Side-chain swaps in a minibinder against a DUF2147 protein

The target is a DUF2147 domain-containing protein from Rhodobacterales.

Target sequence: MDDARNREDSMKKLALAAAFAVIGLPALAQDAAFGIWKTQIDDGAYAHVTMKQCGQKVCGFITRTFNSSGEYQSPNIGKPIVINMEPKGGGAYEGSVWRPSNDKIYIGKMQVNGNALSLKGCVAGGLLCANQNWTRIQ

Starting binder sequence: SMSPLAQRLLGIFRQLMKKVEGRPLAEREEVIDFLIDMAAEKYPELTDQDLYGMKQALLGDIQ

Predicted structure:
């Protein structure tokens, strides 16, 4: 009798905790790619990219830039590097990527696994790709 | 003449070009540009003469 009552009280507390957790996470549940990502470090340089909704797709904008001397103000801030990524299921996305160093747009493929993001820029219909690995900041 | 690094990269790039063998000429030229752009960014010690030589060799292979 007392054990059954204590189990019901525990179930009620668990249900309330679950309801608060659901209420507290609405934006994070909408797309695994959303958030702020640190780009792969290349010769001491990297950026923060903010991934957000663009229409029914995902876009990533350069929001902060860093080099070996620290944060600096790049003319690329505000420009989209991840462009119109369409979800393909299982954390996979396809769209376009902009490479600032040569000002070219490539076929973009992106794989998001929790706090890890693999980004590919591809040519020849996707037959040859270069890869970067980004890590979630937020 | 090309540096030893450029000669090694050219050999690697010739193997990669086999993946697009038989594709339209424009796609193969796009791959050549892609490979040269990546080499220039990854290896700043490559001179403009190195990059030009590598590109011309690959263009010659497909024409």
């Amino acid at each position: 009798m007392d054990d059954a009552r204590n189990r019901e009280d525990s179930m009620k507390k668990l249900a309330l905790a679950a309801a608060f957790a659901v209420i507290g996470l609405p934006a994070l549940a909408q797309d695994a790619a959303f958030g702020i990502w640190k780009t792969q470090i290349d010769d001491g340089a990297y950026a923060h990219v903010t991934m957000k909704q663009c229409g029914q797709k995902v876009c990533g904008f350069i929001t902060r830039t860093f080099n070996s001397s620290g944060e600096y103000q790049s003319p690329n801030i505000g420009k989209p590097i991840v462009i119109n990524m369409e979800p393909k299921g299982g954390g996979a996305y396809e769209g376009s990527v902009w490479r600032p160093s040569n000002d070219k747009i490539y076929i973009g493929k992106m794989q998001v696994n929790g706090n890890a993001l693999s980004l590919k820029g591809c040519v020849a219909g996707g037959l040859l790709c270069a890869n970067q690995n980004w890590t979630r900041i937020q | 003449s090309m540096s030893p690094l450029a000669q090694r990269l050219l050999g690697i790039f010739r193997q990669l070009m086999k993946k697009v063998e038989g594709r339209p000429l424009a796609e193969r030229e796009e791959v050549i540009d892609f490979l040269i752009d990546m080499a220039a960014e990854k290896y700043p010690e490559l001179t403009d003469q190195d990059l030009y030589g590598m590109k011309q060799a690959l263009l010659g292979d497909i024409q």

All structures and binding effects described here come from computation, and none has been measured.

The first trial applies L16V+V20L+E41K to the starting binder, which serves as the parent, the best design so far. The binder's Leu16 and Val20 graze target Leu128, with Val20 also near target Ala124 and Leu127. Its Glu41 forms a salt bridge with target Arg99, close to target Asp42. If this variant were made, would it lose grip on the target?

Yes, its predicted grip loosens, so the parent stays. Binder Lys41 pairs with target Asp42 but faces the like charge of Arg99, and binder Leu20 has no lasting contact. The charge reversal may be responsible, though it is not isolated.

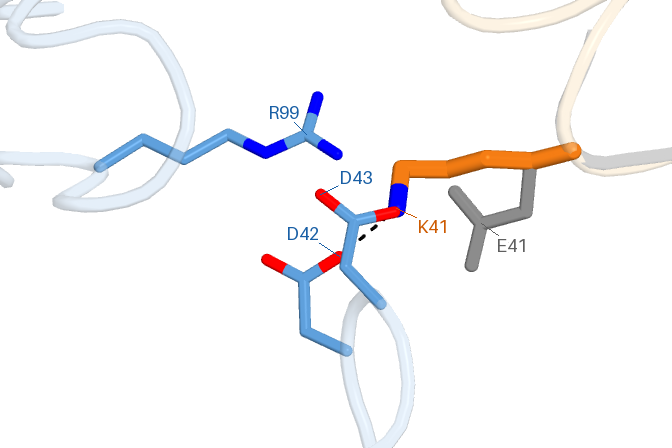
E41K near target Asp42, Asp43 and Arg99, with the old side chain overlaid in gray, the new one in orange and target residues in blue. These views use one predicted model apiece and draw its polar contacts as dashes; the discussion ignores those that don't recur across predictions.

Val31, on the binder's second helix, rests against target Leu128. Does V31S help or hurt?

It helps in the prediction, and the variant becomes the parent. Ser31 only brushes target Val123, Ala124 and Leu128, and binder Glu30 loses its hydrogen bond to the target's Ala124 backbone. These changes alone do not explain a gain. Perhaps the smaller residue lets the helix settle differently, since binder Phe34 now also reaches target Gly121 and Leu128, and binder Leu35 meets that same leucine.

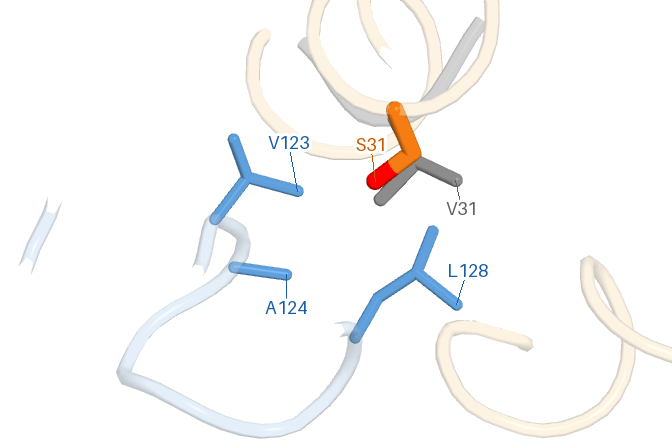
V31S beside target Val123, Ala124 and Leu128.

Gly53, in the binder's third helix, has no regular contact with the target. In which direction, if any, does G53A move binding?

Predicted binding shows no clear shift, and the swap is not kept. Ala53 also stays clear of the target, so its added methyl group presumably has nothing to offer the interface.

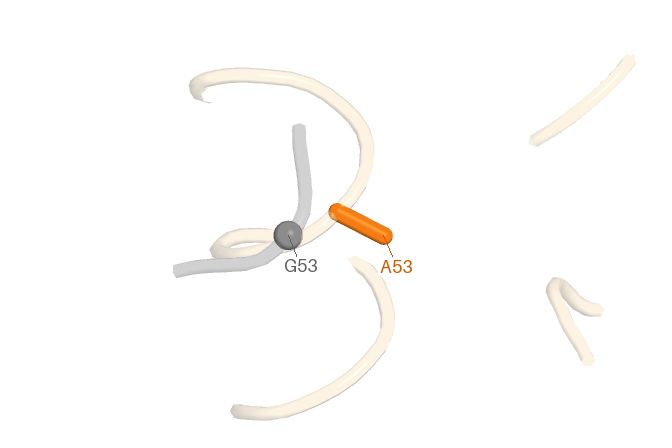
G53A, with no target residue close enough to draw.

E41D shortens the binder's second-helix acid that pairs with target Arg99 and lies near target Asp42. How should this variant rank against the parent?

About level in predicted binding, so Glu41 stays. Asp41 keeps the salt bridge, hydrogen-bonds to target Ser101 and no longer crowds the target's Asp42. The chemistry looks tidier but brings no clear gain by itself.

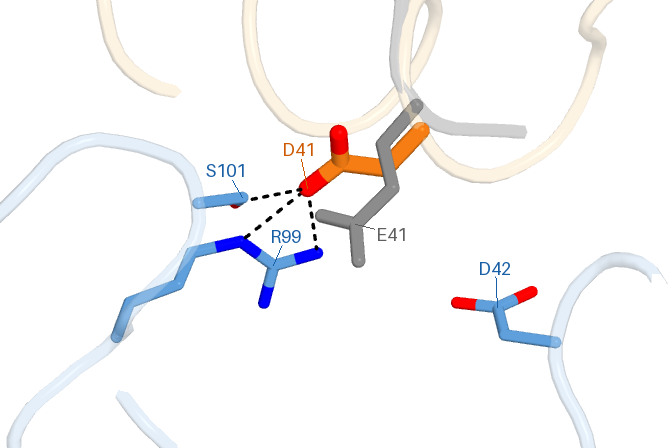
E41D with target Asp42, Arg99 and Ser101.

S31V+F34W+L35N alters the middle of the binder's second helix. Ser31 makes only light contacts, Leu35 leans on target Leu128, and Phe34 nestles among target Tyr106, Gly121, Val123, Leu128, Cys129 and Ala130. Does this make a better or a worse binder?

A far worse one, as modelled. Trp34 keeps most of that patch but misses target Gly121, Asn35 loses contact, and binder Met38 leaves target Ala130. Val31 regains its earlier contact, and Glu30 its hydrogen bond. A bulkier ring and a polar neighbor may fit this nonpolar surface poorly, but the trial also reverses a favorable swap.

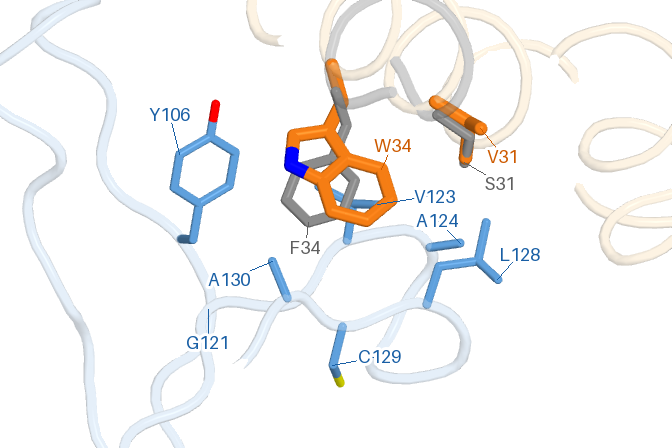
F34W and S31V against target Tyr106, Gly121, Val123 and Leu128 to Ala130.

Binder Met38, one helical turn beyond Phe34, lies against target Ala130. Would the M38E variant lose grip?

No, its computed grip stays about the same, and the parent is unchanged. Glu38 still meets target Ala130 and also lies along target Arg99, forming a salt bridge. The cost of taking a charge partly out of water may offset the new pairing.

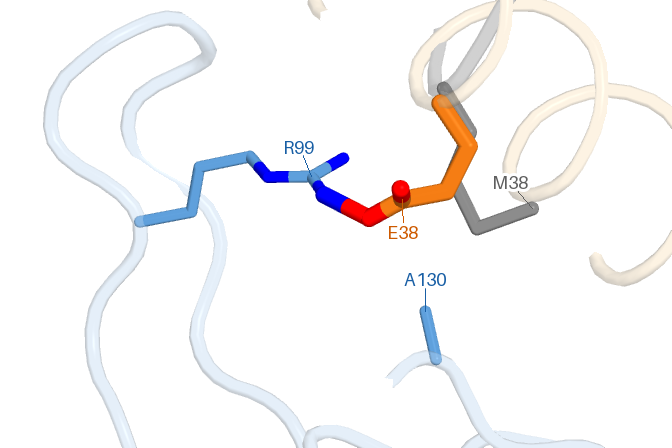
M38E beside target Arg99 and Ala130.

In the binder's second helix, Glu30 touches target Val123, Phe34 fills the nonpolar patch, and Asp37 has a hydrogen bond to target Asn102 and a salt bridge to target Lys104. Does E30D+F34M+D37L help or hurt?

It hurts predicted binding badly. Asp30 still touches target Val123, but Met34 misses target Tyr106 and Gly121, and Leu37 trades both polar links for contact with target Arg99. Losing the aromatic ring, the charge pair or both could account for the drop.

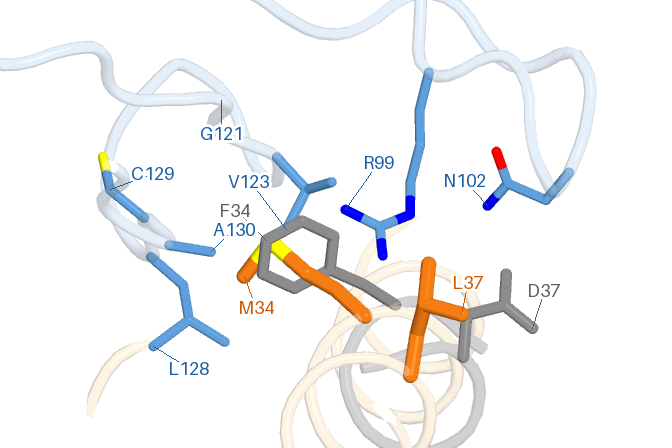
F34M and D37L among target Arg99, Asn102, Val123 and Leu128 to Ala130.

D33S+F34L+L35A replaces binder Asp33, which just reaches target Lys104, along with Phe34 and Leu35, which share target Leu128. Which way, if any, does binding move?

Steeply downward in the prediction. The variant cannot be placed reliably on the target, so its contacts are unknown. Shrinking two adjacent hydrophobic side chains plausibly leaves too little surface to seat the helix.

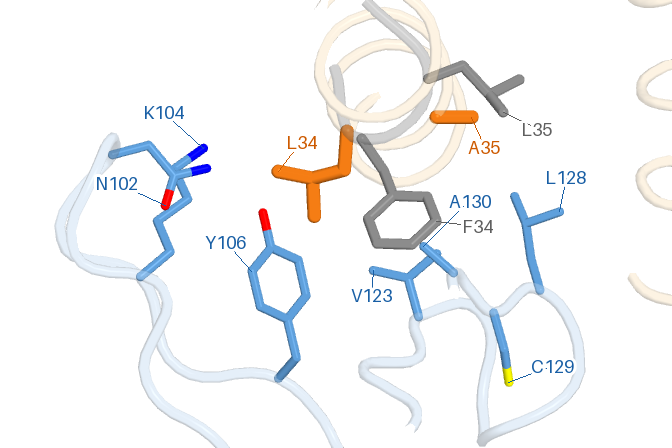
F34L and L35A with target Lys104, Tyr106, Val123 and Leu128.

E30M+S31T+F34I changes three binder residues around target Val123: Glu30 and Phe34 press against it, while Ser31 skims it. Where should the variant rank relative to the parent?

Far below it in computed binding. No dependable bound arrangement emerges. Threonine and isoleucine both branch next to the backbone, which may suit this helix face poorly, and isoleucine lacks a flat ring. This trial cannot separate those effects.

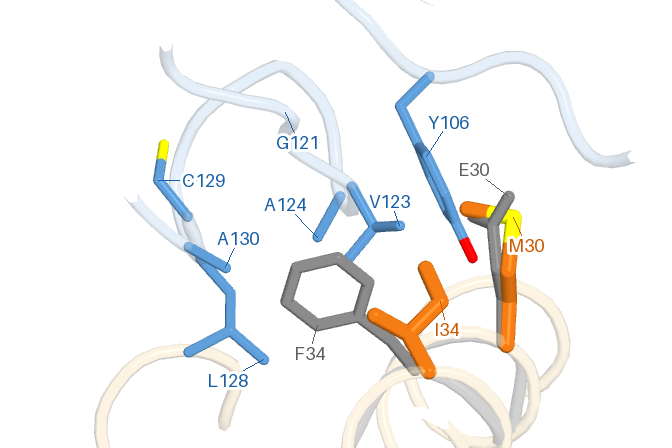
F34I and E30M laid onto the parent's pose, near target Tyr106, Val123, Ala124 and Leu128.

I32V+M38E+E41D involves binder Ile32, which has no stable target contact, Met38, which touches target Ala130, and Glu41, which pairs with target Arg99. Is the result a better or a worse binder?

A better binder, by prediction, and all three swaps pass into the new parent. Glu38 and Asp41 both form salt bridges with target Arg99, Asp41 hydrogen-bonds to target Ser101, and binder Asp37 settles against target Asn102. Val32 remains off the interface. Neither acid swap helps alone, so they may cooperate around the arginine, although an indirect contribution from I32V is also possible.

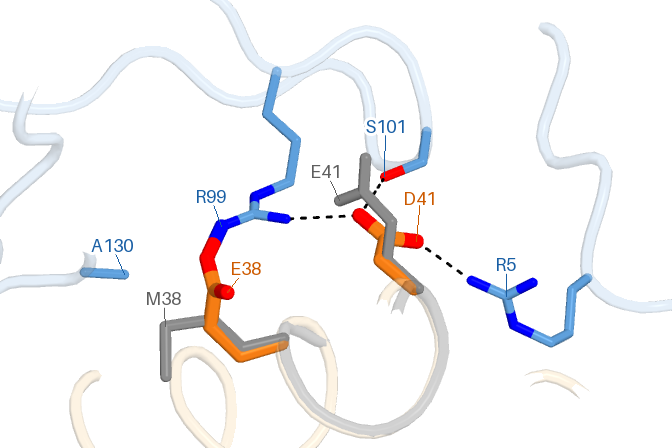
E41D and M38E near target Arg5, Arg99, Ser101 and Ala130, with the old binder laid onto the new pose.

L35Q puts a polar amide where binder Leu35 meets target Leu128. If this variant were made, would its grip weaken?

No, the expected grip is about the same, and Leu35 stays. Gln35 still lies against target Leu128, now joined more closely by binder Leu16, while binder Glu38 sits less snugly on target Arg99. Glutamine's methylene groups probably provide enough of the contact that leucine makes.

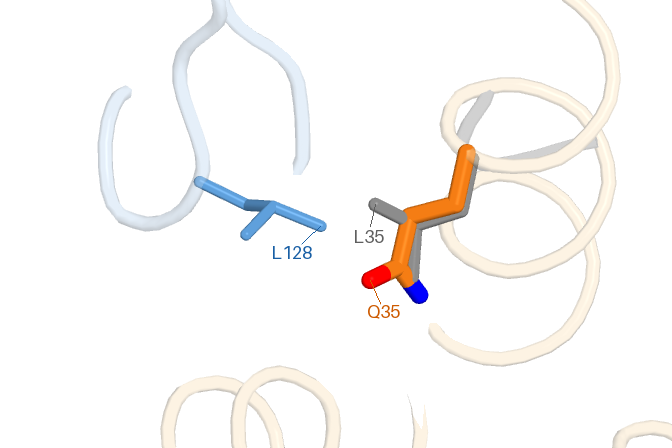
L35Q next to target Leu128.

On the binder, first-helix Leu16 grazes target Leu128, Phe34 occupies the nonpolar patch, and Glu38 touches target Ala130 and pairs with target Arg99. Does L16F+F34L+E38T help or hurt?

It hurts modelled binding. Phe16 makes no more than the same glancing contact, Leu34 keeps the patch except for target Gly121, and Thr38 offers target Arg99 a hydrogen bond in place of a salt bridge. Less complete filling and weaker charge pairing may both contribute.

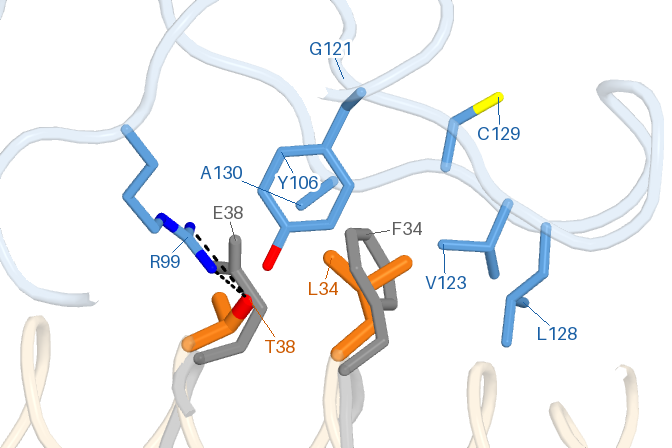
F34L and E38T with target Arg99, Tyr106, Gly121 and Ala130.

L35I+D41F+P44M changes binder Leu35, beside target Leu128; binder Asp41, bonded to target Arg99 and Ser101; and binder Pro44, a loop residue against target Asp43. In which direction, if any, does binding change?

Downward: predicted binding deteriorates. Ile35 and Met44 keep the same partners, while Phe41 lies against target Arg99 and Ser101 without the polar bonds. Binder Asp37 and Glu38 also fit less closely against their partners. The missing carboxylate is a likely cause, though the other swaps may share the blame.

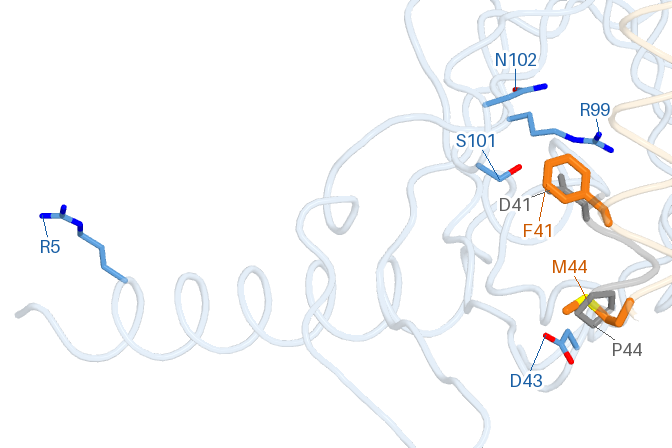
D41F and P44M near target Asp43, Arg99, Ser101 and Asn102.

S31A+D41R+D48K replaces the binder's lightly engaged Ser31, its Asp41 paired with target Arg99, and its third-helix Asp48, which brushes target Ala4. How should this variant rank against the parent?

Below it, in predicted binding. Arg41 pairs with target Asp42 but brings positive charge close to target Arg99. Ala31 touches only lightly and Lys48 has no lasting partner. Binder Phe34, Asp37 and Glu38 lose close contact with target Gly121, Asn102 and Arg99, respectively. The resemblance to the Lys41 variant suggests that the target's Asp42 is a poor substitute for its Arg99.

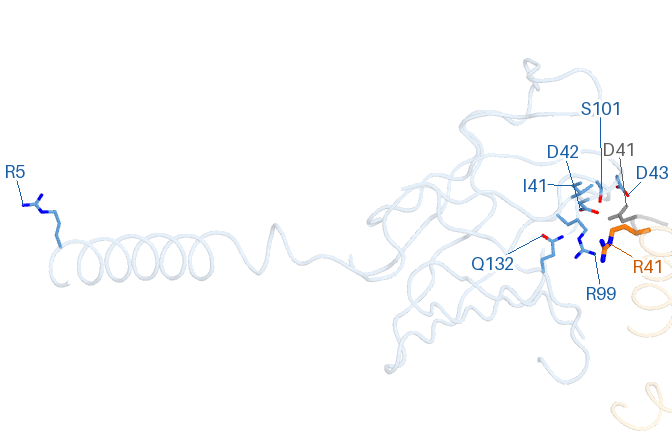
D41R among target Asp42, Asp43, Arg99 and Ser101.

F34I changes only the binder ring that spans the target's strands from Tyr106 to Ala130. Does it make a better or a worse binder?

A much worse one in the calculation, with no trustworthy placement on the target. Because the swap stands alone, it shows that hydrophobicity at this position is not enough. The patch probably needs the reach and flat shape of phenylalanine, and this swap could by itself explain the earlier E30M+S31T+F34I result.

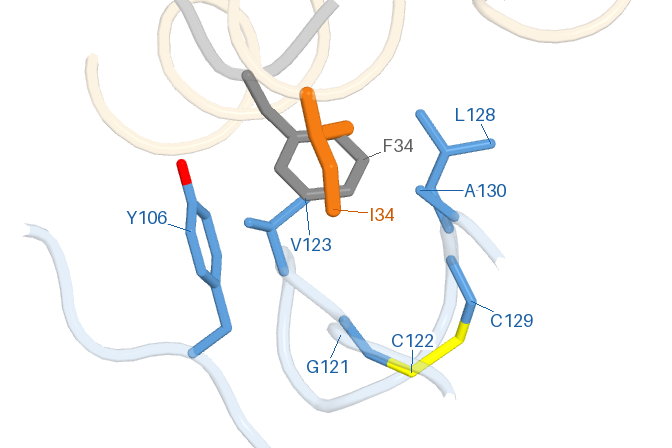
F34I with target Tyr106, Gly121 to Val123 and Leu128 to Ala130.

F34D+D37W+D48L removes the binder's Phe34 from the nonpolar patch, its Asp37 from target Asn102 and Lys104, and its Asp48 from the edge of target Ala4. Would this variant lose grip?

Yes, its predicted grip loosens greatly, and the bound position is too uncertain to assign contacts. A short, charged side chain is presumably ill suited to the nonpolar patch, and tryptophan cannot replace a salt bridge.

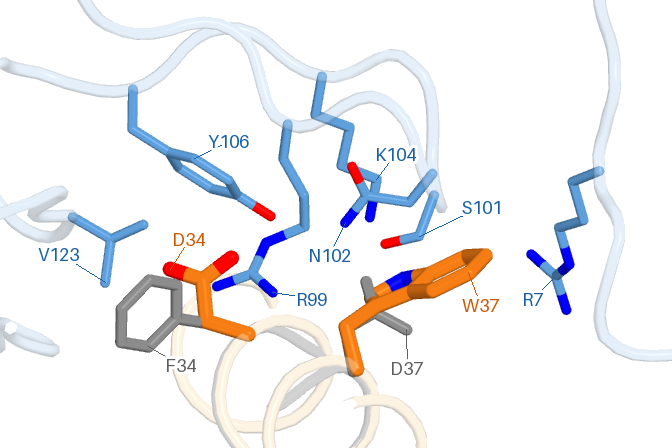
F34D and D37W laid onto the parent's pose, near target Asn102, Lys104, Tyr106 and Val123.

Binder Val20 skims target Ala124, Leu127 and Leu128, binder Glu30 rests on target Val123, and binder Glu38 pairs with target Arg99. Does V20L+E30D+E38I help or hurt?

It hurts computed binding severely. Leu20 sits more firmly against target Ala124 and Leu127, but Asp30 loses contact, Ile38 keeps only target Ala130, and binder Asp37 eases away from target Asn102. The added packing apparently cannot offset these losses. Since uncharged Met38 is tolerated in earlier parents, the lost salt bridge may be only part of the explanation.

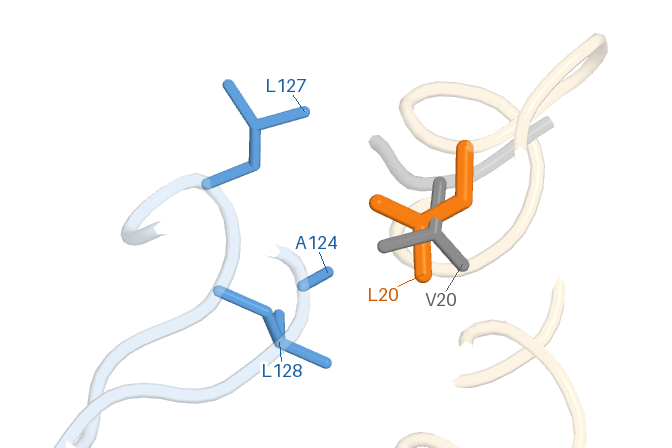
V20L beside target Ala124, Leu127 and Leu128.

E30R+D37Q+D41F removes three binder acids: Glu30 at target Val123, Asp37 at target Asn102 and Lys104, and Asp41 at target Arg99 and Ser101. Which way, if any, does binding go?

Sharply downward, as predicted, and the binder shifts on the target. Arg30 has no stable partner, Gln37 hydrogen-bonds to target Asn102 and Tyr106, and Phe41 lies against target Asp42. Binder Leu16 moves onto target Leu128, while binder Glu38 fits less closely against target Arg99. The lost salt bridges likely help to hold the parent's helix in register.

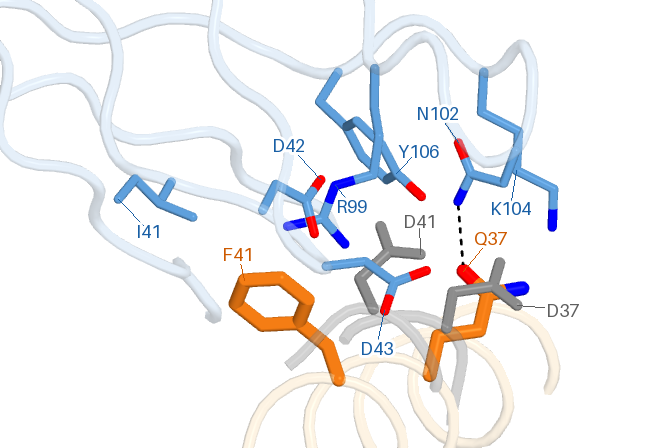
D37Q and D41F among target Asp42, Arg99, Asn102, Lys104 and Tyr106.

The best design overall carries V31S+I32V+M38E+E41D. It is predicted to bind far better than the starting binder, with a confidently modelled interface.

Final binder sequence: SMSPLAQRLLGIFRQLMKKVEGRPLAEREESVDFLIDEAADKYPELTDQDLYGMKQALLGDIQ

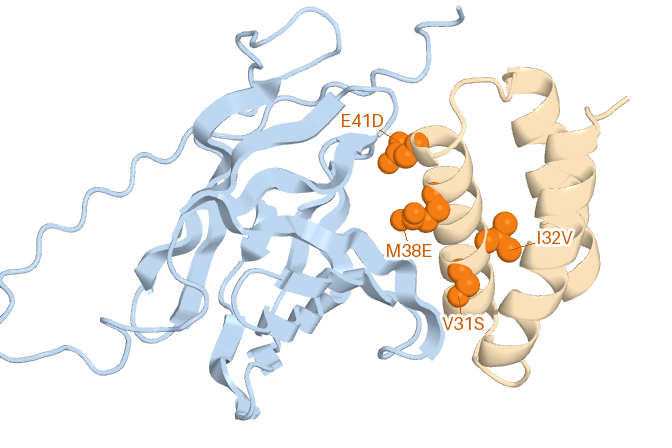
The final complex, with the target in pale blue, the binder in pale orange and side chains that differ from the start as orange spheres.

The predictions favor a binder whose second helix offers an aromatic anchor followed by a row of acids. Phe34 is the anchor, covering target Tyr106, Gly121, Val123 and Leu128 to Ala130. Around it, serine is preferred to valine at binder position 31, and either leucine or glutamine at 35 can cover target Leu128. Binder Arg23, Glu30 and Pro44 line the edges at target Leu127, Val123 and Asp43, though their separate contributions are untested.

Among the acids, binder Asp37 engages target Asn102 and Lys104, while binder Glu38 and Asp41 share target Arg99, with Asp41 also reaching target Ser101. The swaps at 38 and 41 improve predicted binding only in the variant that combines them with I32V. Above all, the predictions advise against replacing Phe34, since every variant without it fares worse. They also disfavor positive or aromatic residues at 41 and stripping away the acids, although that evidence comes from combined swaps.